# Fitting a nanobody to a DUF5655 protein

The surface this nanobody covers is a stretch of strands and adjoining loops, where aromatic side chains sit among polar and charged ones. It belongs to a DUF5655 domain-containing protein from the Terrabacteria group, and the sequence may be just one domain. Every structure and outcome here is a computed prediction, untested in the lab.

Target: MSNTNKMIGHFEDKPATQLFYEQVDDGVSHLPGGKKEVHAQASYAVKRKFLWMWAYEQTADGTLYLTVLLDEKWNHPQLHSITQVSANRWNHHVVIKDLESAQSEWLKELLQKGYLFAKK

Starting nanobody: QVQLVESGGGLVQAGGSLRLSCGASGTIFSLLMMGWYRQASGKQRELVASIIFDGDTNYADSVKGRFTISRDNAKNTVYLQMNSLKPEDTAVYYCKADDFTPPRVYIYWGQGTQVTVSS

The predicted pose of the binder on its target:
Amino acid sequence: MSNTNKMIGHFEDKPATQLFYEQVDDGVSHLPGGKKEVHAQASYAVKRKFLWMWAYEQTADGTLYLTVLLDEKWNHPQLHSITQVSANRWNHHVVIKDLESAQSEWLKELLQKGYLFAKK
Amino acid sequence: QVQLVESGGGLVQAGGSLRLSCGASGTIFSLLMMGWYRQASGKQRELVASIIFDGDTNYADSVKGRFTISRDNAKNTVYLQMNSLKPEDTAVYYCKADDFTPPRVYIYWGQGTQVTVSS
Repeated sequence: MSNTNKMIGHFEDKPATQLFYEQVDDGVSHLPGGKKEVHAQASYAVKRKFLWMWAYEQTADGTLYLTVLLDEKWNHPQLHSITQVSANRWNHHVVIKDLESAQSEWLKELLQKGYLFAKK
Repeated sequence: QVQLVESGGGLVQAGGSLRLSCGASGTIFSLLMMGWYRQASGKQRELVASIIFDGDTNYADSVKGRFTISRDNAKNTVYLQMNSLKPEDTAVYYCKADDFTPPRVYIYWGQGTQVTVSS
């Protein structure tokens, strides 16, 4: 409860970031079995968490950060970076700076992979 | 945990320059949001400059054009180059790190370093 408004507050003066967040949120919030929690980050789960989205209070409008957890390393040129977090778990870090990226097919593919991982 | 160690503060004449350093240990520095804040006596702590892991920067209006934030990921260090210093820049300067590497959400502060600008 106490952290939900903090994440929304981080977007309060960031209409472009909010728009990007809403585009991604709309695509994943309706997936069957999905659960959403909003604290300092918005997080999404099925049996396990697979997606986190956030913005920093200190940054200018127009940047959304997100991370998708997979049980495989999925290389794509649009990713910011990939971090191995355990033997078969990789965080795929993405920086969204425009609406085209927020609506992109490569991001939809990454999100679908994350959702399928989270269902296992 | 993350530890932040500031250095480079001191006494300087107006118009002079100082370079502050903040070393970070205990985490993956390249995924941190780093920032410099300052607190003058009797005032609230205020943002001076910030830099995110992709290199984008933000500055308080009062320091734009005079201060430059930068980071060296290989050395896990963030810098604040302060030029054309004014007496109103006198404050304790704090380094801050935001570690939002999922699932973590941690905020760390350094101990502060005093900057005094004499007229």

Numbering runs sequentially along each chain, without an antibody scheme. Each round changes the nanobody and compares it with the incumbent, the best design so far.

## 1. What does M33->A do in CDR1?

Result: Predicted affinity is much higher, and A33 joins the incumbent.

Alanine lies against target Y56 and Q58 just as methionine does. Binder S50 now meets target Q58 and binder D54 hydrogen-bonds to target Y65, while binder P102 loses a backbone hydrogen bond to target N91. The shorter side chain probably lets the surfaces settle closer.

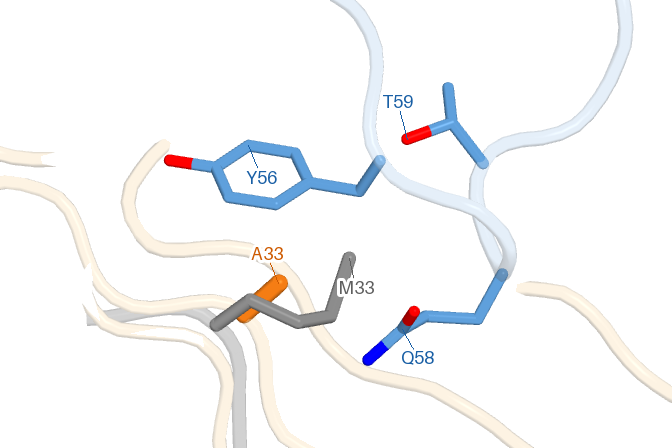
M33->A beside target Y56, Q58 and T59, with the old side chain gray, the new one orange and target residues blue. Dashes in these pictures mark polar contacts in a single prediction; some don't hold up in repeat predictions, and the text doesn't count them.

## 2. How does F53->G fare in CDR2?

Result: The change is predicted to impair binding severely.

The phenylalanine ring nestles among target Y56, Y65, H80 and V95, whereas glycine only grazes Y65. Binder L31 shifts its contacts from target W54 to Y65 and H80, apparently a poor replacement for the ring.

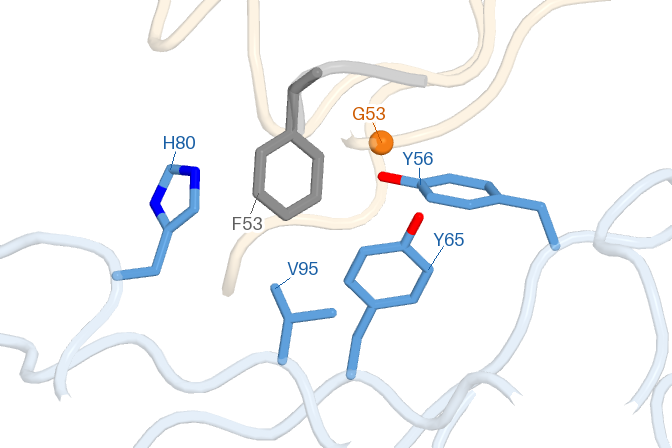
F53->G with target Y56, Y65, H80 and V95.

## 3. What comes of G35->K, S50->N, F100->Q and R104->Y together?

Result: The predicted effect is strongly negative.

The variant has no reliable placement on the target. In the incumbent, CDR2's S50 hydrogen-bonds to the target Q58 backbone, and CDR3's F100 rests against target H10, W54 and Y56. Binder G35 and R104 make little or no contact. Disturbing S50 or F100 could matter, but the changes cannot be separated.

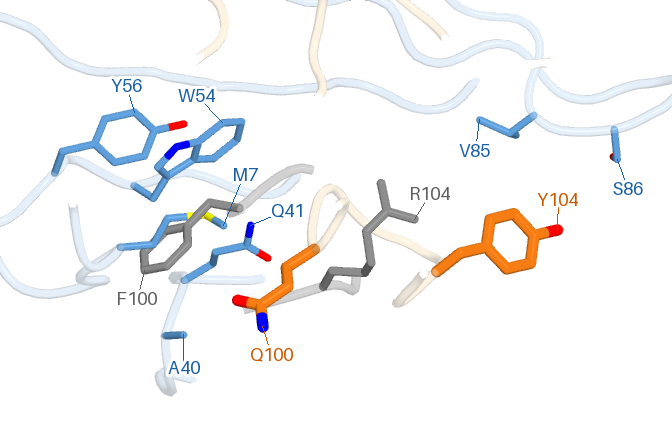
F100->Q and R104->Y near target A40, Q41, W54 and Y56.

## 4. What about S50->D alone?

Result: Predicted affinity falls sharply.

This CDR2 serine sits against target Q58 and bonds to its backbone, and with aspartate no convincing complex emerges. A carboxylate normally cannot donate a hydrogen bond as a hydroxyl can, and its charge may be costly to bury.

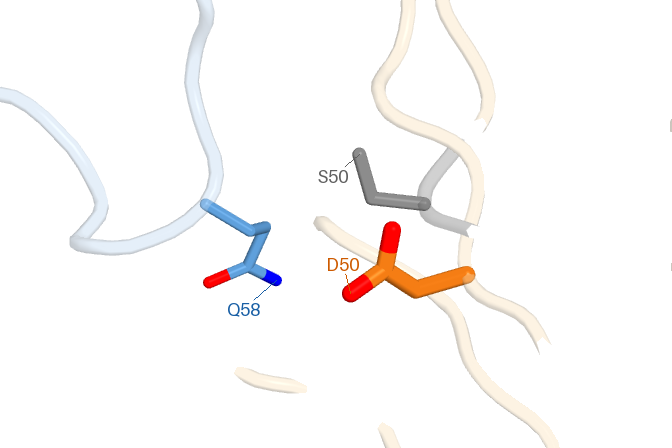
S50->D beside target Q58.

## 5. Where do L31->D, A33->I, I52->L and D54->S lead?

Result: The set is predicted to weaken binding greatly.

The binding arrangement becomes uncertain. In the incumbent, CDR1's L31 touches target W54 and H93 and A33 meets the Y56 loop, while CDR2's I52 and D54 both reach target Y65. Charge at binder position 31 or bulk at 33 may be responsible, though neither is isolated.

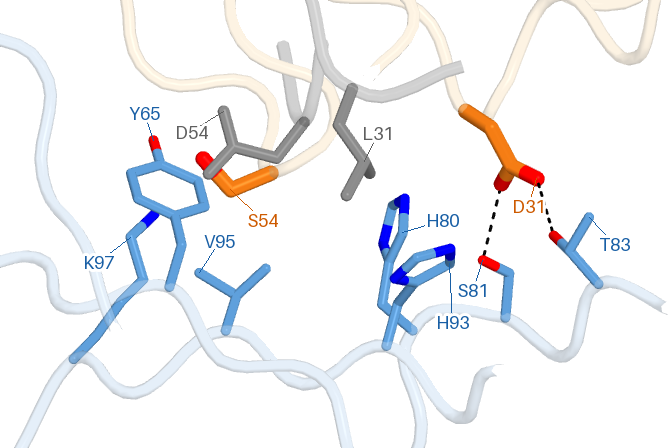
D54->S and L31->D near target Y65, H80, H93 and K97.

## 6. How do F53->H, N58->R, F100->V and P102->I combine?

Result: Predicted affinity is far lower.

The variant cannot be positioned with confidence. It replaces both interface phenylalanines, a CDR2 asparagine that bonds to the target Q58 backbone, and a CDR3 proline tucked against target W52, W54 and T67. Any of these could contribute.

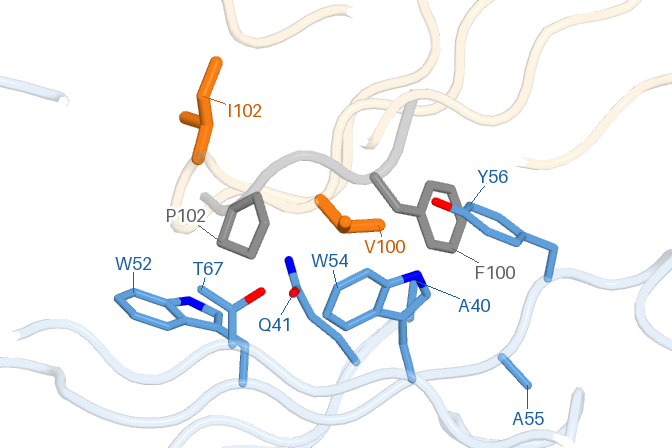
F100->V and P102->I near target W52, W54, Y56 and T67.

## 7. What happens with D54->N in CDR2?

Result: The change is predicted to improve binding, and the incumbent now carries A33 and N54.

Aspartate hydrogen-bonds to target Y65 and forms a salt bridge with target K97. Asparagine only brushes those residues, along with H80 and V95, so the contacts do not explain the gain. Perhaps a neutral amide is cheaper to strip of water beside this partly hydrophobic patch.

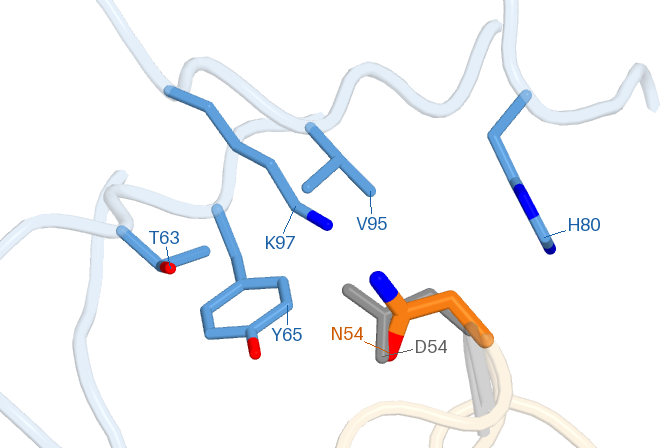
D54->N with target Y65, H80, V95 and K97.

## 8. What does F100->V do by itself in CDR3?

Result: The predicted effect is negative.

Valine still meets target W54 and Y56, but the contact with H10 and the backbone hydrogen bond to Q41 disappear. Binder P103 picks up target W52, which apparently does not make up for the missing ring.

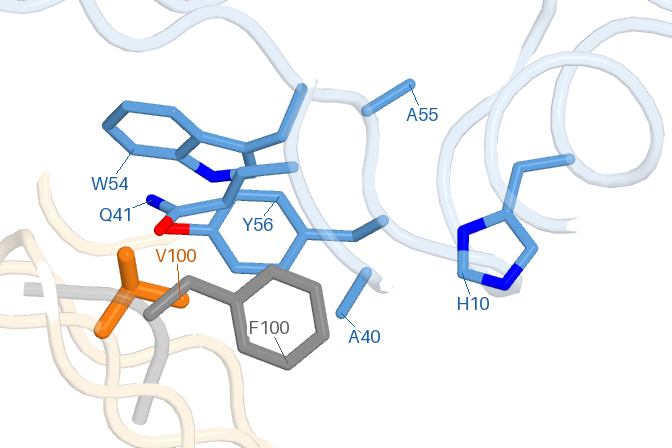
F100->V with target H10, Q41, W54 and Y56.

## 9. How does I52->R play out in CDR2?

Result: Arginine is predicted to impair binding heavily.

Isoleucine sits among target Y56, T59 and Y65, and the variant finds no dependable fit. A long, charged side chain probably has too little room between these residues.

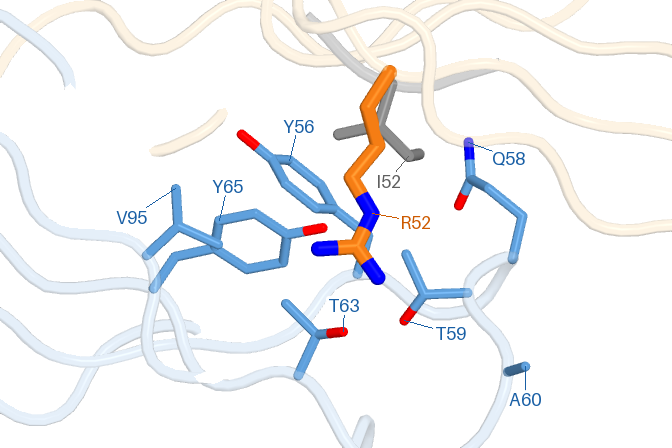
I52->R, laid onto the earlier design's pose, with target Y56, Q58, T59 and Y65.

## 10. What follows from F100->S?

Result: Predicted affinity is lower.

Serine keeps the backbone hydrogen bond to target Q41 and still touches W54 and Y56, and binder P103 again gains target W52. Like valine, it misses target H10. That shared loss suggests the ring's reach and broad surface matter even when the hydrogen bond survives.

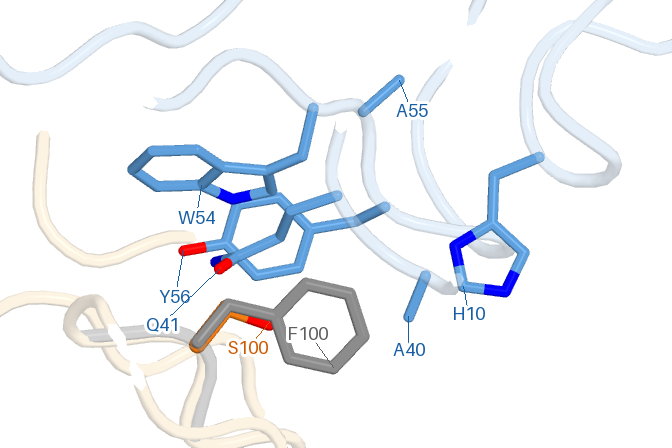
F100->S with target H10, Q41, W54 and Y56.

## 11. What is the effect of F53->M?

Result: Predicted affinity drops steeply.

Methionine retains target Y65 and H80 but lets go of Y56 and V95. Binder L31 also loses target W54, Y56 and H93, despite new hydrogen bonds from CDR3 to target Q58 and N91. Being hydrophobic seems insufficient here without the flat ring.

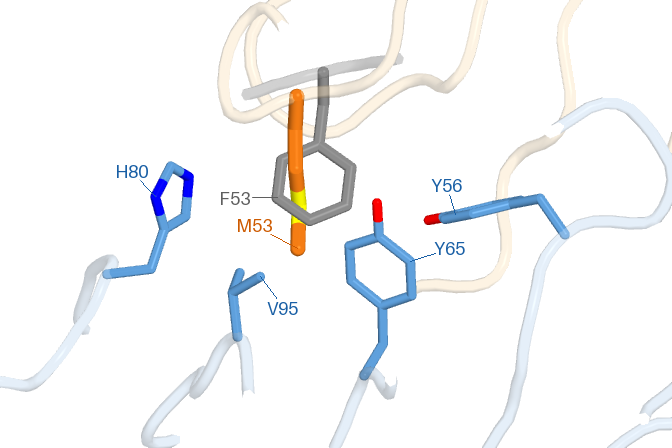
F53->M with target Y56, Y65, H80 and V95.

## 12. And F53->R?

Result: The predicted effect is large and negative.

Arginine leaves the phenylalanine's site and merely skims target S81 and H93. Binder L31 loses the same contacts as in round 11, which suggests that the ring also helps hold CDR1 in position.

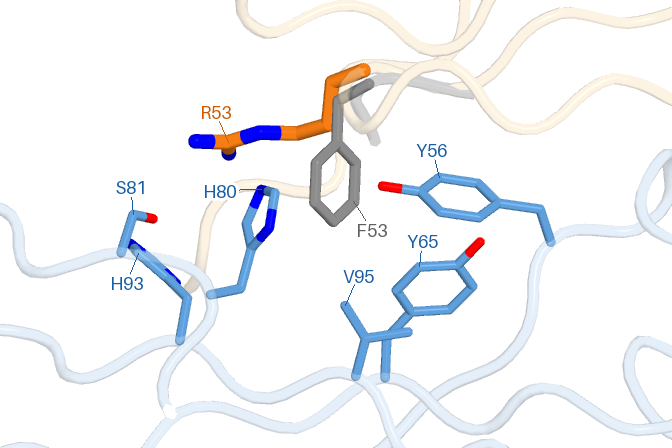
F53->R with target Y56, Y65, H80, S81, H93 and V95.

## 13. What does D98->Y bring to CDR3?

Result: The change is predicted to impair binding substantially.

Tyrosine keeps aspartate's contact with target Y56 and adds packing and a hydrogen bond with Q58. However, binder L31 loses target W54 and its backbone hydrogen bond to Y56. The larger side chain may win local contacts by displacing CDR1.

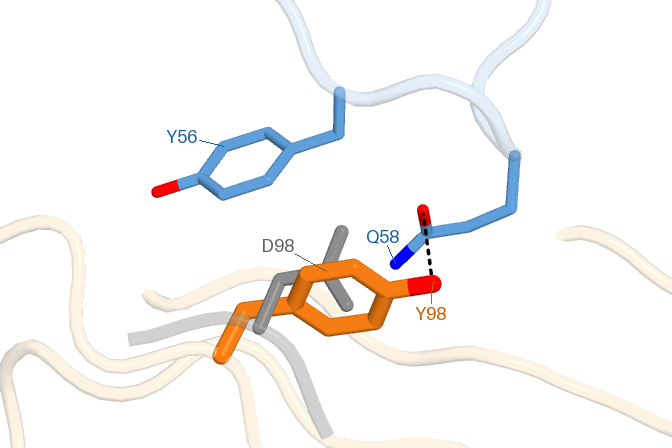
D98->Y beside target Y56 and Q58.

## 14. How do I52->T, N54->D, N58->K and D99->L fare together?

Result: Predicted affinity is much lower.

No trustworthy complex is modelled. In CDR2, the set shrinks the residue beside target Y65, reverses round 7 and replaces the asparagine bonded to the target Q58 backbone. CDR3's D99 has no steady target contact to lose. The individual effects remain unresolved.

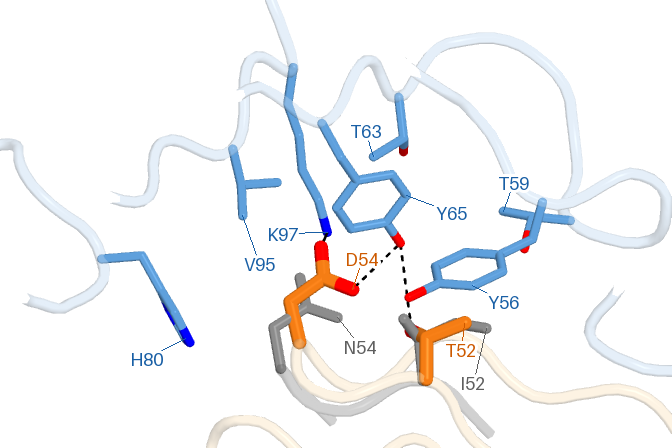
I52->T and N54->D near target Y56, Y65, V95 and K97.

## 15. What comes of L32->V, I52->T, R104->T and V105->A?

Result: The predicted effect is positive, and all four changes join A33 and N54 in the incumbent.

CDR1 position 32 and CDR3 position 104 touch the target only lightly, before and after. CDR2's T52 loosens contact with target Y56, T59 and Y65, and CDR3's A105 keeps target Q41 but loses A40. Binder P103 gains target W52.

Smaller side chains may ease the fit, but the contacts offer no clear explanation and no single change can take credit. Threonine at 52 is tolerated here, so it is unlikely to explain round 14 alone.

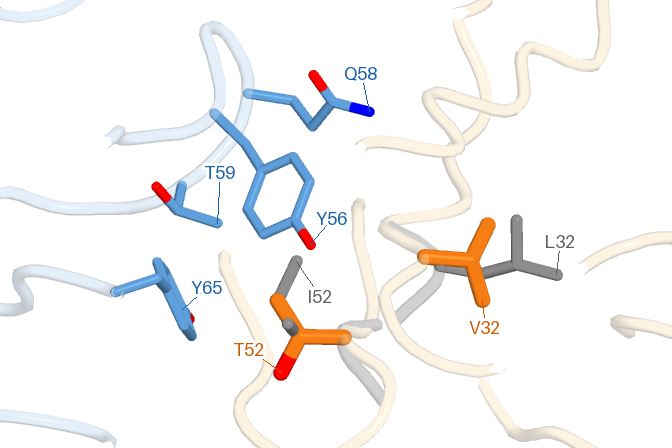
I52->T and L32->V with target Y56, Q58, T59 and Y65.

## 16. What happens with A33->N, F53->I, D56->G and A105->I?

Result: The combination is predicted to impair binding severely.

Its placement is unresolved. It enlarges the alanines facing target Q58 and Q41, removes the binder's F53 ring and eliminates the salt bridge from CDR2's D56 to target K97. Earlier rounds make the ring a plausible contributor.

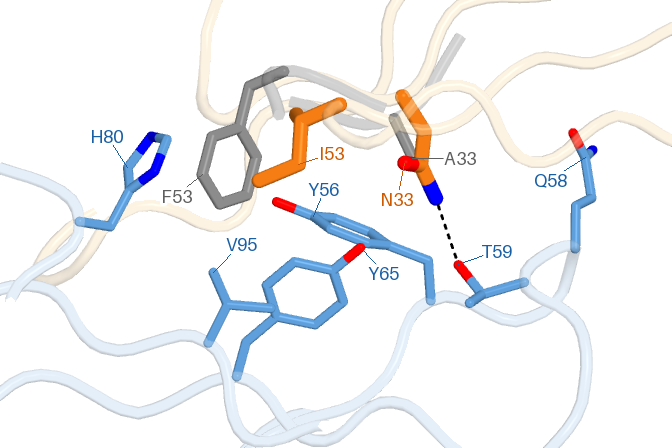
F53->I and A33->N near target Y56, Q58, Y65 and H80.

## 17. What about L31->V, F53->D, D56->W and F100->V?

Result: Predicted affinity plunges.

Again there is no credible bound arrangement. Both interface phenylalanines go, as does the salt bridge to target K97, and the leucine against target W54 and H93 is shortened. Losing the rings fits the earlier single changes, though the other two may add to the cost.

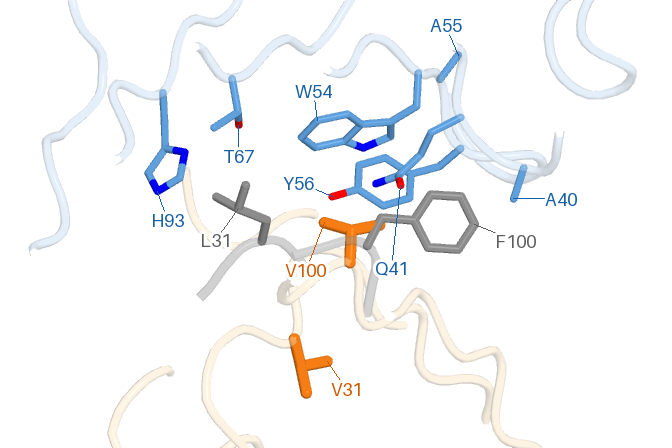
F100->V and L31->V, laid onto the earlier design's pose, near target Q41, W54, Y56 and H93.

## 18. What does A33->K do?

Result: The predicted effect is strongly negative.

Lysine keeps target Y56 and hydrogen-bonds to the E57 backbone, but gives up alanine's packing and backbone hydrogen bond with Q58. Binder S50 also loses target Q58, and framework Y37 loses its hydrogen bond to target E57. Like the original methionine, lysine seems too long for this spot.

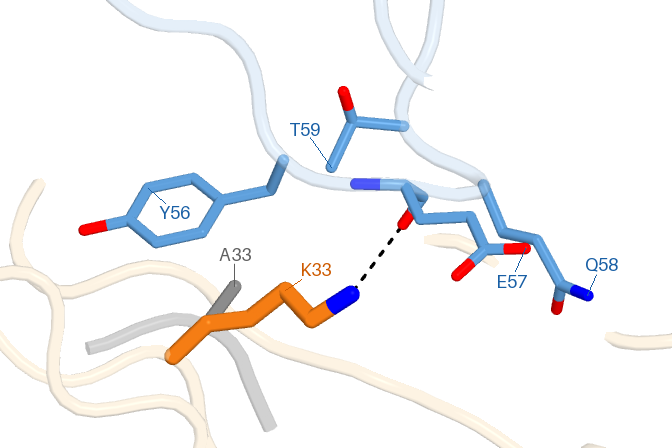
A33->K with target Y56, E57, Q58 and T59.

## What this target wants

The best design is the incumbent from round 15, with predicted affinity far above the start and a confidently modelled interface. It carries L32->V, M33->A, I52->T, D54->N, R104->T and V105->A.

Final nanobody: QVQLVESGGGLVQAGGSLRLSCGASGTIFSLVAMGWYRQASGKQRELVASITFNGDTNYADSVKGRFTISRDNAKNTVYLQMNSLKPEDTAVYYCKADDFTPPTAYIYWGQGTQVTVSS

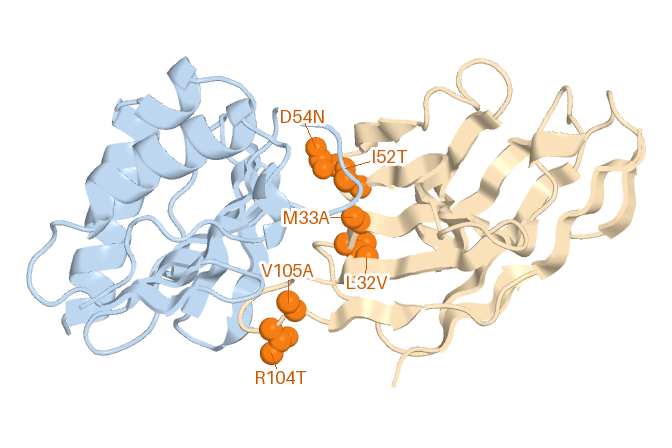
The final complex, with the target pale blue, the binder pale orange and side chains that differ from the start as orange spheres.

The predictions favor phenylalanine at two binder positions. F53 fills the site formed by target Y56, Y65, H80 and V95, and every replacement tried alone is predicted to cost heavily. F100 spans target H10, A40, W54 and Y56, where smaller residues carry a more moderate predicted penalty.

Against the target loop from Y56 to A60, the predictions favor compact binder residues: alanine at 33, serine at 50 and threonine or isoleucine at 52. Neutral asparagine is preferred to aspartate at 54.

Other binder contacts persist without being tested singly. L31 and the prolines at 102 and 103 supply nonpolar surface to target tryptophans, N58 hydrogen-bonds to the target Q58 backbone, and D56 and K96 form salt bridges with target K97 and E57, respectively.

The predictions argue against losing either ring, placing long side chains at binder positions 33 or 52, or putting aspartate at 50 or tyrosine at 98. Here, a new contact appears to be a poor trade when it pulls binder L31 or S50 off the target.